# Side-chain changes in a minibinder against a pyridoxamine 5'-phosphate oxidase domain protein

The target is a pyridoxamine 5'-phosphate oxidase N-terminal domain-containing protein from the Terrabacteria group. Its site spans strands, loops and adjoining helices, and presents exposed backbone, charged side chains and nonpolar patches.

Target sequence: MAKMAEEVIKAIGEYKPALVATADKNGMPNVSLKGSLRLLDDERVVFVNLRSPRTVKNLQENPFISATAFDPATRKGWRVWGKAEIVTSGALFEKFKKEYAERGTINHVIIINVDEALAF

Starting 70-residue binder: RRRRLVLEADLGFPPEEQKKIGKNPSAIRSIAAVFAQLPDGEEQLRRRLKEYGFSEAVQEEAIRELRELR

In silico complex, binder last:
């Protein structure tokens, strides 16, 4: 894992939603849109999987993940690459379950442990 | 072909950010741009924004942005 530069941390808060890329164990890719993605700390981001079954299936067999967001008008944004951790219990999971209680039952919280990041 | 062209789009923002999303035109443009390229993108965008509880004002702005991209 690597600490994200301050400019990346600021950009992640500013540009949303994220597009998240995953792949299965054979490399078949998937891209999904994640409104919930946000900073967890200076080395990690987190999102909730709501209605994206392919995302979860891929991450269960292949932890590599990339995410990006940008403003199409200014073309400014951010990118991260890292490895996913699927969280299904514990304090962090219960926090998100409560936060999203009115939108349905969540079963997976995804942490991205950031290996590389940039702002552009 | 057995699968429809359907985007996995989990549009649920953090609750406090979602309440203020009308003050974030960058996010609204980004969402609209993704849906503008889909065959029935306007219909999908309306359904998804309603499904995730976005206000009618946000829905109308997103549709306006989508139409401008076409």
């Amino acid at each position: 894992m690597a600490k994200m530069a301050e400019e990346v941390i600021k950009a992640i808060g500013e540009y949303k939603p994220a597009l998240v890329a995953t792949a299965d164990k054979n490399g078949m890719p998937n891209v999904s849109l994640k409104g919930s993605l946000r900073l967890l700390d200076d080395e990690r981001v987190v999102f909730v999987n709501l209605r994206s079954p392919r995302t979860v299936k891929n991450l269960q067999e292949n932890p590599f993940i990339s995410a990006t967001a940008f403003d199409p008008a200014t073309r400014k944004g951010w990118r991260v690459w890292g490895k996913a951790e699927i969280v299904t219990s514990g304090a962090l999971f219960e926090k998100f379950k409560k936060e999203y209680a009115e939108r349905g039952t969540i079963n997976h919280v995804i942490i991205i442990n950031v290996d590389e990041a940039l702002a552009f | 072909r057995r699968r429809r062209l359907v985007l996995e789009a989990d549009l649920g923002f953090p609750p406090e950010e979602q309440k203020k999303i009308g003050k974030n035109p960058s996010a609204i443009r980004s969402i609209a741009a993704v849906f503008a390229q889909l065959p029935d993108g306007e219909e999908q965008l309306r359904r998804r924004l309603k499904e995730y509880g976005f206000s009618e004002a946000v829905q109308e702005e997103a549709i306006r942005e989508l139409r401008e991209l076409r």

All structures and binding effects described here are computed rather than measured. Each step modifies the baseline, the best design so far, and its changes are carried forward only if predicted binding improves.

## D10A+L11Y+A27Q

Binder Asp10 forms a salt bridge with target Lys34 and hydrogen-bonds to Ser52 and the backbone of Leu50 and Arg51. Binder Leu11 rests on target Leu33, while binder Ala27 grazes target Lys16 and Pro17. D10A+L11Y+A27Q is expected to weaken the complex greatly. No reliable pose emerges. Losing the aspartate's polar network is a plausible cause, but is not tested separately.

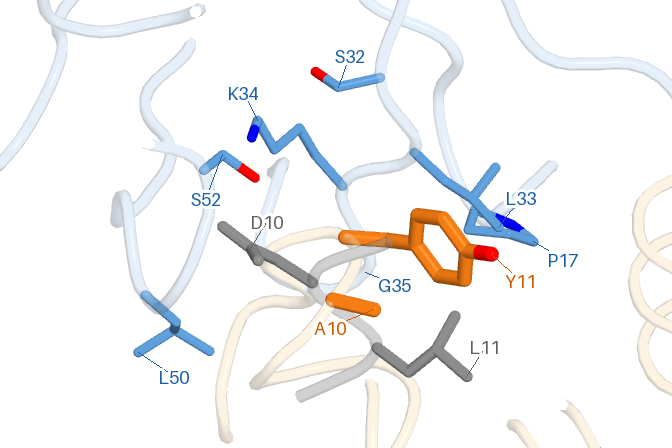
D10A and L11Y overlaid on the earlier pose near target Leu33, Lys34 and Ser52, with old side chains gray, new ones orange and target residues blue. These views use one predicted model apiece and draw its polar contacts as dashes; only those that persist from model to model count as bonds in the text.

## E8N

Glu8, in the binder's N-terminal loop, hydrogen-bonds to target Asn30, Thr55 and the backbone of Arg54. For E8N, the likely result is worse binding. Asn8 keeps only the backbone pairing with target Leu33, probably because the shorter, neutral amide cannot reach or satisfy the glutamate's partners.

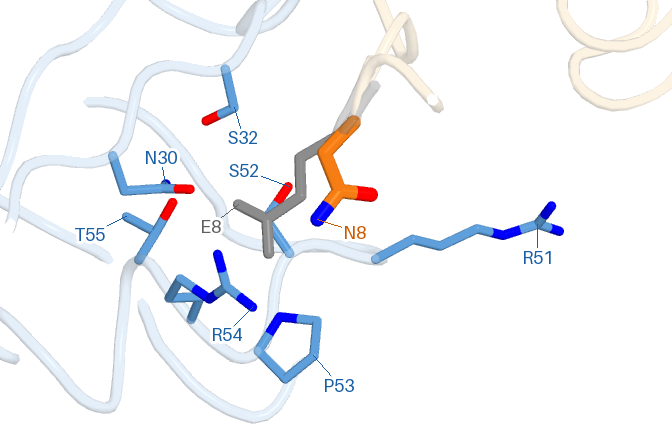
E8N beside target Asn30, Arg54 and Thr55.

## R3M+F13W+E51I

Binder Arg3 has no steady partner, Phe13 lies against target Lys16, Pro17 and Gly35, and binder Glu51 pairs with target Arg51. Variant R3M+F13W+E51I shows a predicted loss in affinity. Its placement is uncertain; a crowded indole or the missing salt bridge could contribute.

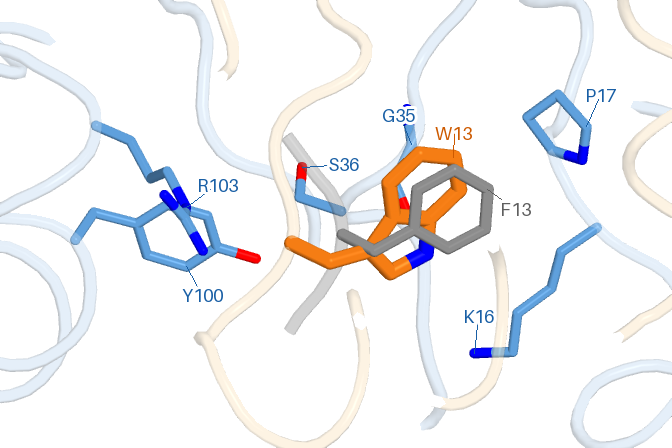
F13W beside target Lys16, Pro17 and Gly35.

## L11K

Leu11, in the binder loop, makes a nonpolar contact with target Leu33. The binder with L11K is modelled as far weaker than the baseline. It has no dependable pose, but lysine plausibly suits this spot poorly, bringing positive charge to a hydrophobic contact near target arginines.

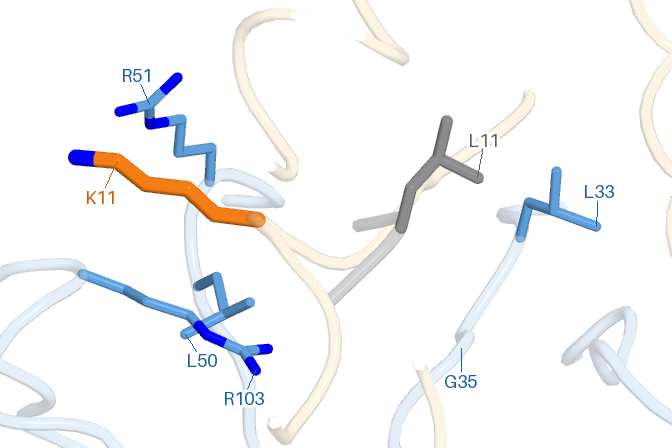
L11K overlaid on the earlier pose near target Leu33, Leu50, Arg51 and Arg103.

## F35Y

Phe35, in binder helix 2, only brushes target Leu33. With F35Y, predicted affinity holds. Tyrosine is equally peripheral, which may explain why its hydroxyl is tolerated. A new hydrogen bond from binder Tyr52 to target Arg51 brings no evident benefit.

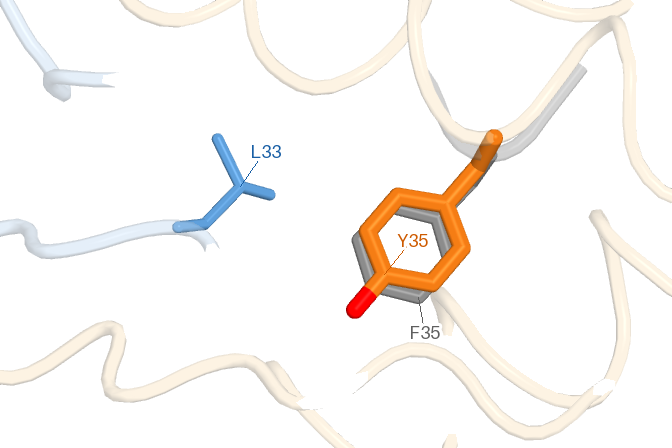
F35Y beside target Leu33.

## S30M

Ser30, also in binder helix 2, hydrogen-bonds to the backbone of target Phe70. S30M is expected to strengthen the complex and enters the baseline. Methionine settles against target Pro17, Leu19, Phe70 and Pro72. Covering this hydrophobic patch apparently outweighs losing the serine's hydrogen bond, along with one between binder Ser26 and target Asp71.

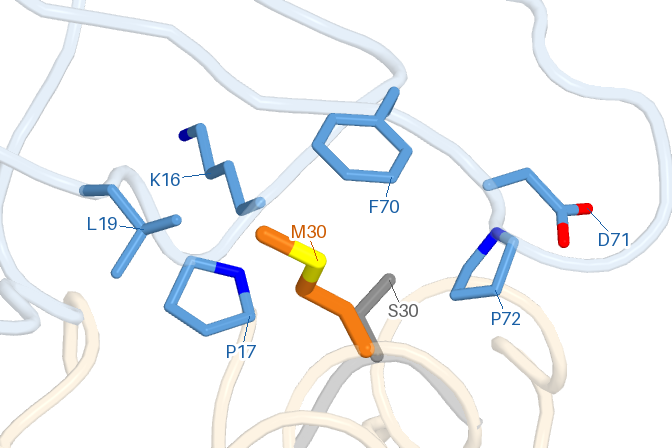
S30M among target Pro17, Leu19, Phe70 and Pro72.

## F13V+M30G+E51I

Binder Phe13 and Met30 both contact target Pro17, and binder Glu51 forms a salt bridge with target Arg51. For F13V+M30G+E51I, much worse binding is likely. No convincing complex forms in the model. The changes strip away nonpolar surface and a charge, and glycine may also loosen helix 2.

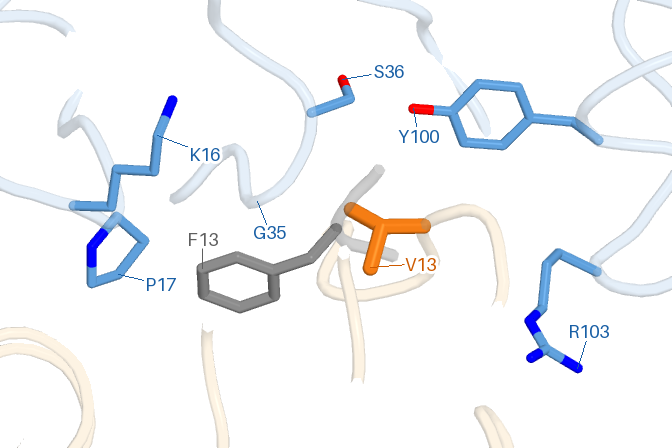
F13V beside target Lys16, Pro17 and Gly35.

## F13L+P14D+S26W

Binder Phe13 sits against target Lys16 and Pro17, while binder Pro14 and Ser26 touch target Arg38 and Asp71, respectively. Variant F13L+P14D+S26W shows a large computed loss in affinity. Its pose is unresolved. Removing both an aromatic ring and a rigid proline may disorder the loop, although the bulky tryptophan could also matter.

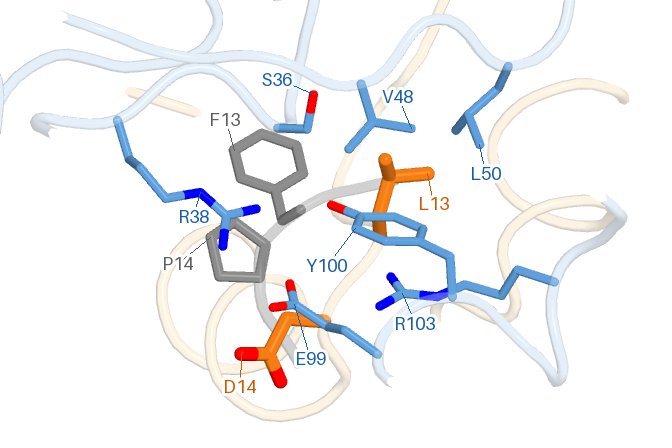
F13L and P14D overlaid on the earlier pose near target Ser36, Arg38 and Tyr100.

## S26R

Ser26, in binder helix 2, lies against target Asp71. The binder with S26R is predicted to be weaker than the baseline. Arginine gains salt bridges to target Glu14 and Asp71, but binder Met30 loses contact with target Pro72. The new ion pairs may not repay the cost of desolvation and disturbed packing.

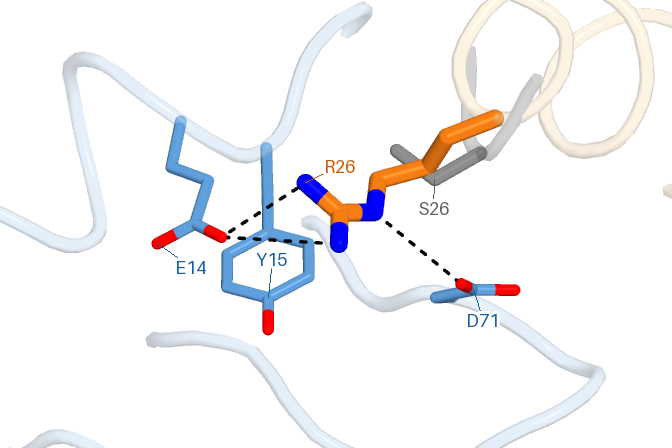
S26R beside target Glu14, Tyr15 and Asp71.

## A9M+D10F+G12Q

In the binder loop, Ala9 grazes target Leu33, Asp10 bonds to the target's Leu50–Ser52 loop, and the Gly12 backbone bonds to target Ser36 and Tyr100. With A9M+D10F+G12Q, predicted affinity falls sharply. The binder cannot be placed reliably. Phenylalanine cannot reproduce the carboxylate's bonds, and larger side chains may obstruct backbone pairing.

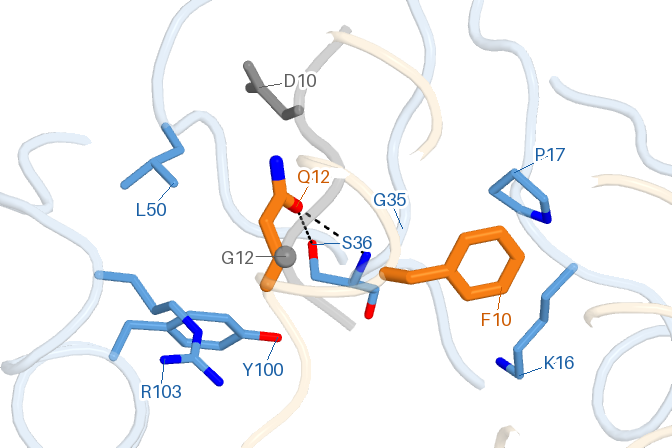
G12Q and D10F with target Gly35, Ser36, Leu50 and Tyr100.

## S26H+A27Y+F35M

Along binder helix 2, Ser26 touches target Asp71, Ala27 skims target Lys16 and Pro17, and Phe35 brushes target Leu33. S26H+A27Y+F35M is expected to weaken the complex substantially. His26 hydrogen-bonds to the backbone of target Glu14, Tyr27 meets target Lys16, and Met35 has no steady partner. Binder Asp10, however, loses its salt bridge to target Lys34 and its packing with Arg51, suggesting that the altered helix unsettles the loop.

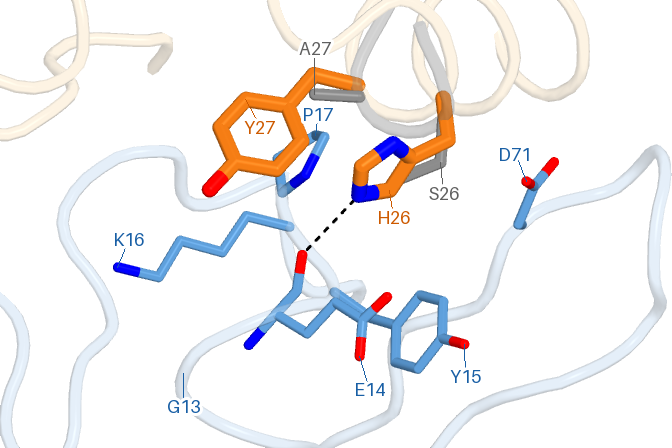
S26H and A27Y beside target Glu14, Lys16 and Asp71.

## S26A

Binder Ser26 contacts target Asp71 without a hydrogen bond in this baseline. For S26A, binding is likely unchanged. Alanine preserves the contact, so the hydroxyl appears dispensable.

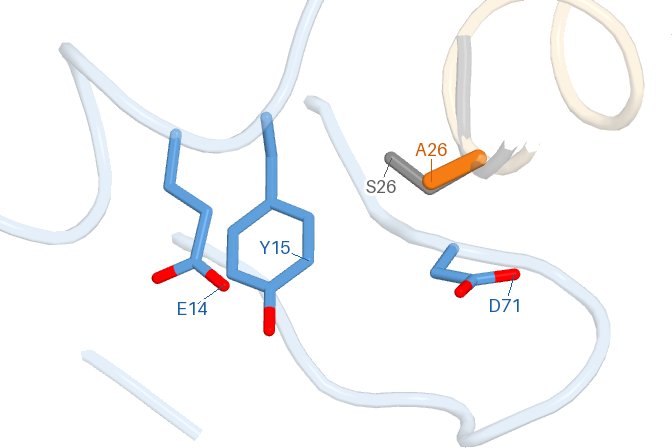
S26A beside target Glu14, Tyr15 and Asp71.

## G12A

Binder Gly12 uses its backbone to hydrogen-bond with target Ser36 and Tyr100. Variant G12A shows essentially no change in computed affinity and is not kept. Alanine retains both bonds and adds packing against Tyr100, so a methyl group seems to fit without clear benefit.

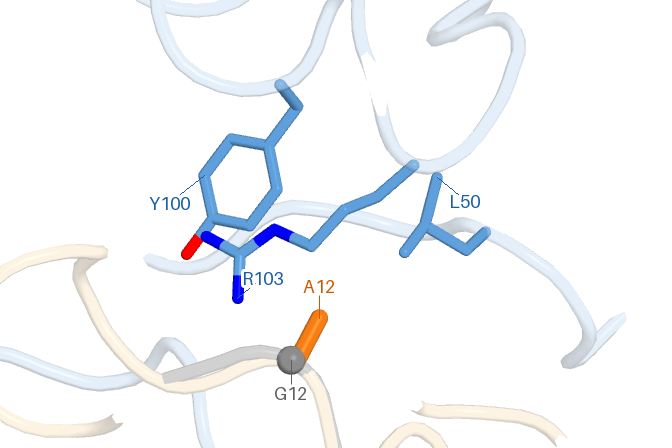
G12A beside target Leu50, Tyr100 and Arg103.

## D10E

Binder Asp10 links target Lys34 with the Leu50–Ser52 loop. The binder with D10E is modelled as weaker than the baseline. Glutamate keeps the hydrogen bonds but loses the Lys34 salt bridge, and binder Phe13 loses contact with target Lys16. Since charge is conserved, side-chain length probably matters here.

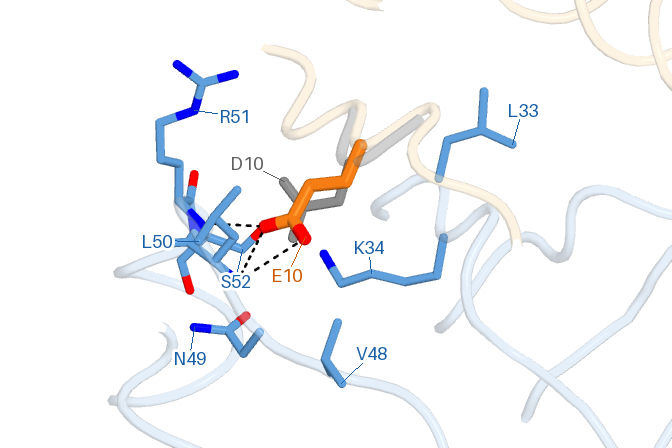
D10E among target Lys34, Leu50, Arg51 and Ser52.

## S26Y+M30A+Y52N

Binder Ser26 touches target Asp71, Met30 covers the hydrophobic patch, and Tyr52 in binder helix 3 contacts target Leu50 and Arg51. With S26Y+M30A+Y52N, predicted affinity drops steeply. Tyr26 spreads over target Asp71, Pro72 and Ala73, but Ala30 reaches only target Pro17 and Asn52 hardly engages. Binder Leu11, Phe13 and Glu17 also lose packing, and together these losses probably outweigh the added contacts.

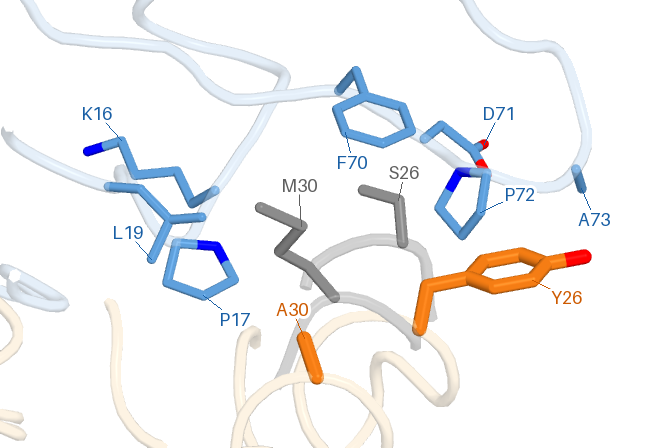
M30A and S26Y near target Pro17, Leu19, Asp71 and Pro72.

## F13V+E17Y+Y52I

Binder Phe13 and Glu17 both meet target Lys16, the glutamate through a salt bridge, while binder Tyr52 hydrogen-bonds to target Arg51. F13V+E17Y+Y52I is expected to weaken the complex severely. Without a trustworthy pose the cause remains open, although the changes remove partners on both sides of the loop's binding site.

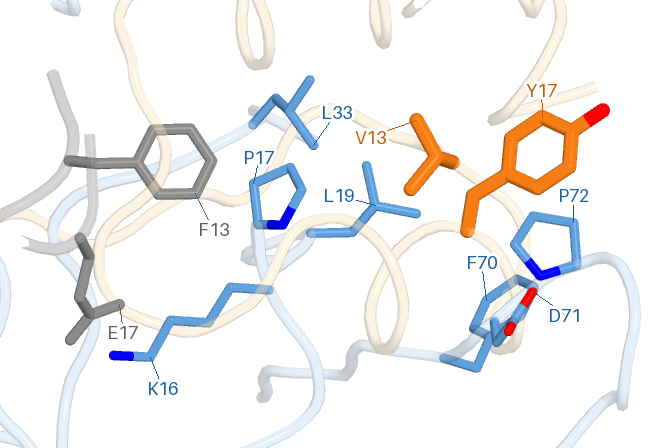
F13V and E17Y overlaid on the earlier pose near target Lys16, Pro17 and Leu19.

## G12A+E65L+L69Y

Binder Gly12 bonds to target Ser36 and Tyr100, whereas Glu65 and Leu69 in binder helix 4 have no steady target contact. For G12A+E65L+L69Y, better binding is likely, and all three changes are kept. Ala12 again rests on target Tyr100, Leu65 stays out of the interface, and Tyr69 just reaches target Pro72. Because G12A alone is neutral, the helix 4 changes probably contribute, but the contacts do not explain how.

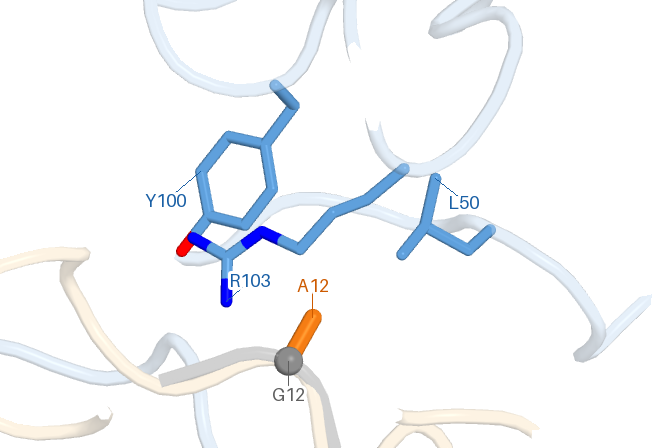
G12A in the combined variant, beside target Leu50, Tyr100 and Arg103.

## G12A+S30M+E65L+L69Y

The best design carries these four changes. It is predicted to bind far better than the start, with a confidently modelled interface.

Final sequence: RRRRLVLEADLAFPPEEQKKIGKNPSAIRMIAAVFAQLPDGEEQLRRRLKEYGFSEAVQEEAIRLLREYR

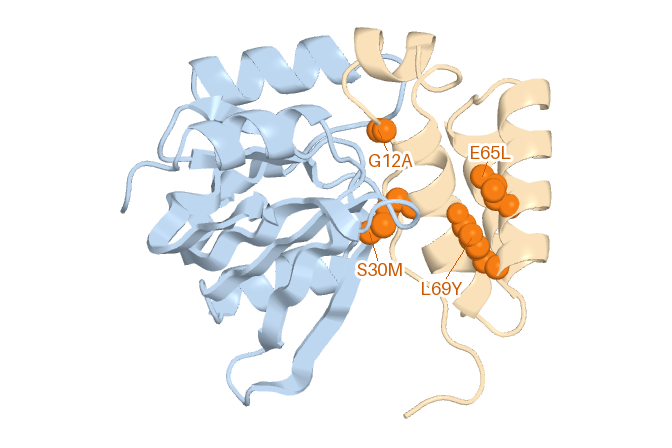
The final complex, with the target pale blue, the binder pale orange and side chains that differ from the start as orange spheres.

## What the target asks of a binder

The predictions favor a binder loop that pairs with the backbone of target Leu33, Gly35 and Ser36. Within it, they favor glutamate at position 8, the shorter aspartate at 10, nonpolar leucine at 11, and glycine or alanine at 12. Binder Phe13 appears worth keeping, although its replacements all come with other changes.

On helix 2, they favor a long hydrophobic side chain, here methionine, at position 30 to cover target Pro17, Leu19, Phe70 and Pro72. Binder Glu17, Arg29 and Glu51 complement target Lys16, Asp71 and Arg51, respectively, though their individual value is untested.

The predictions disfavor lysine at binder position 11, asparagine at 8 and a longer acid at 10. Position 26 is best left small: every variant with a large residue there has weaker predicted binding, even when it gains contacts.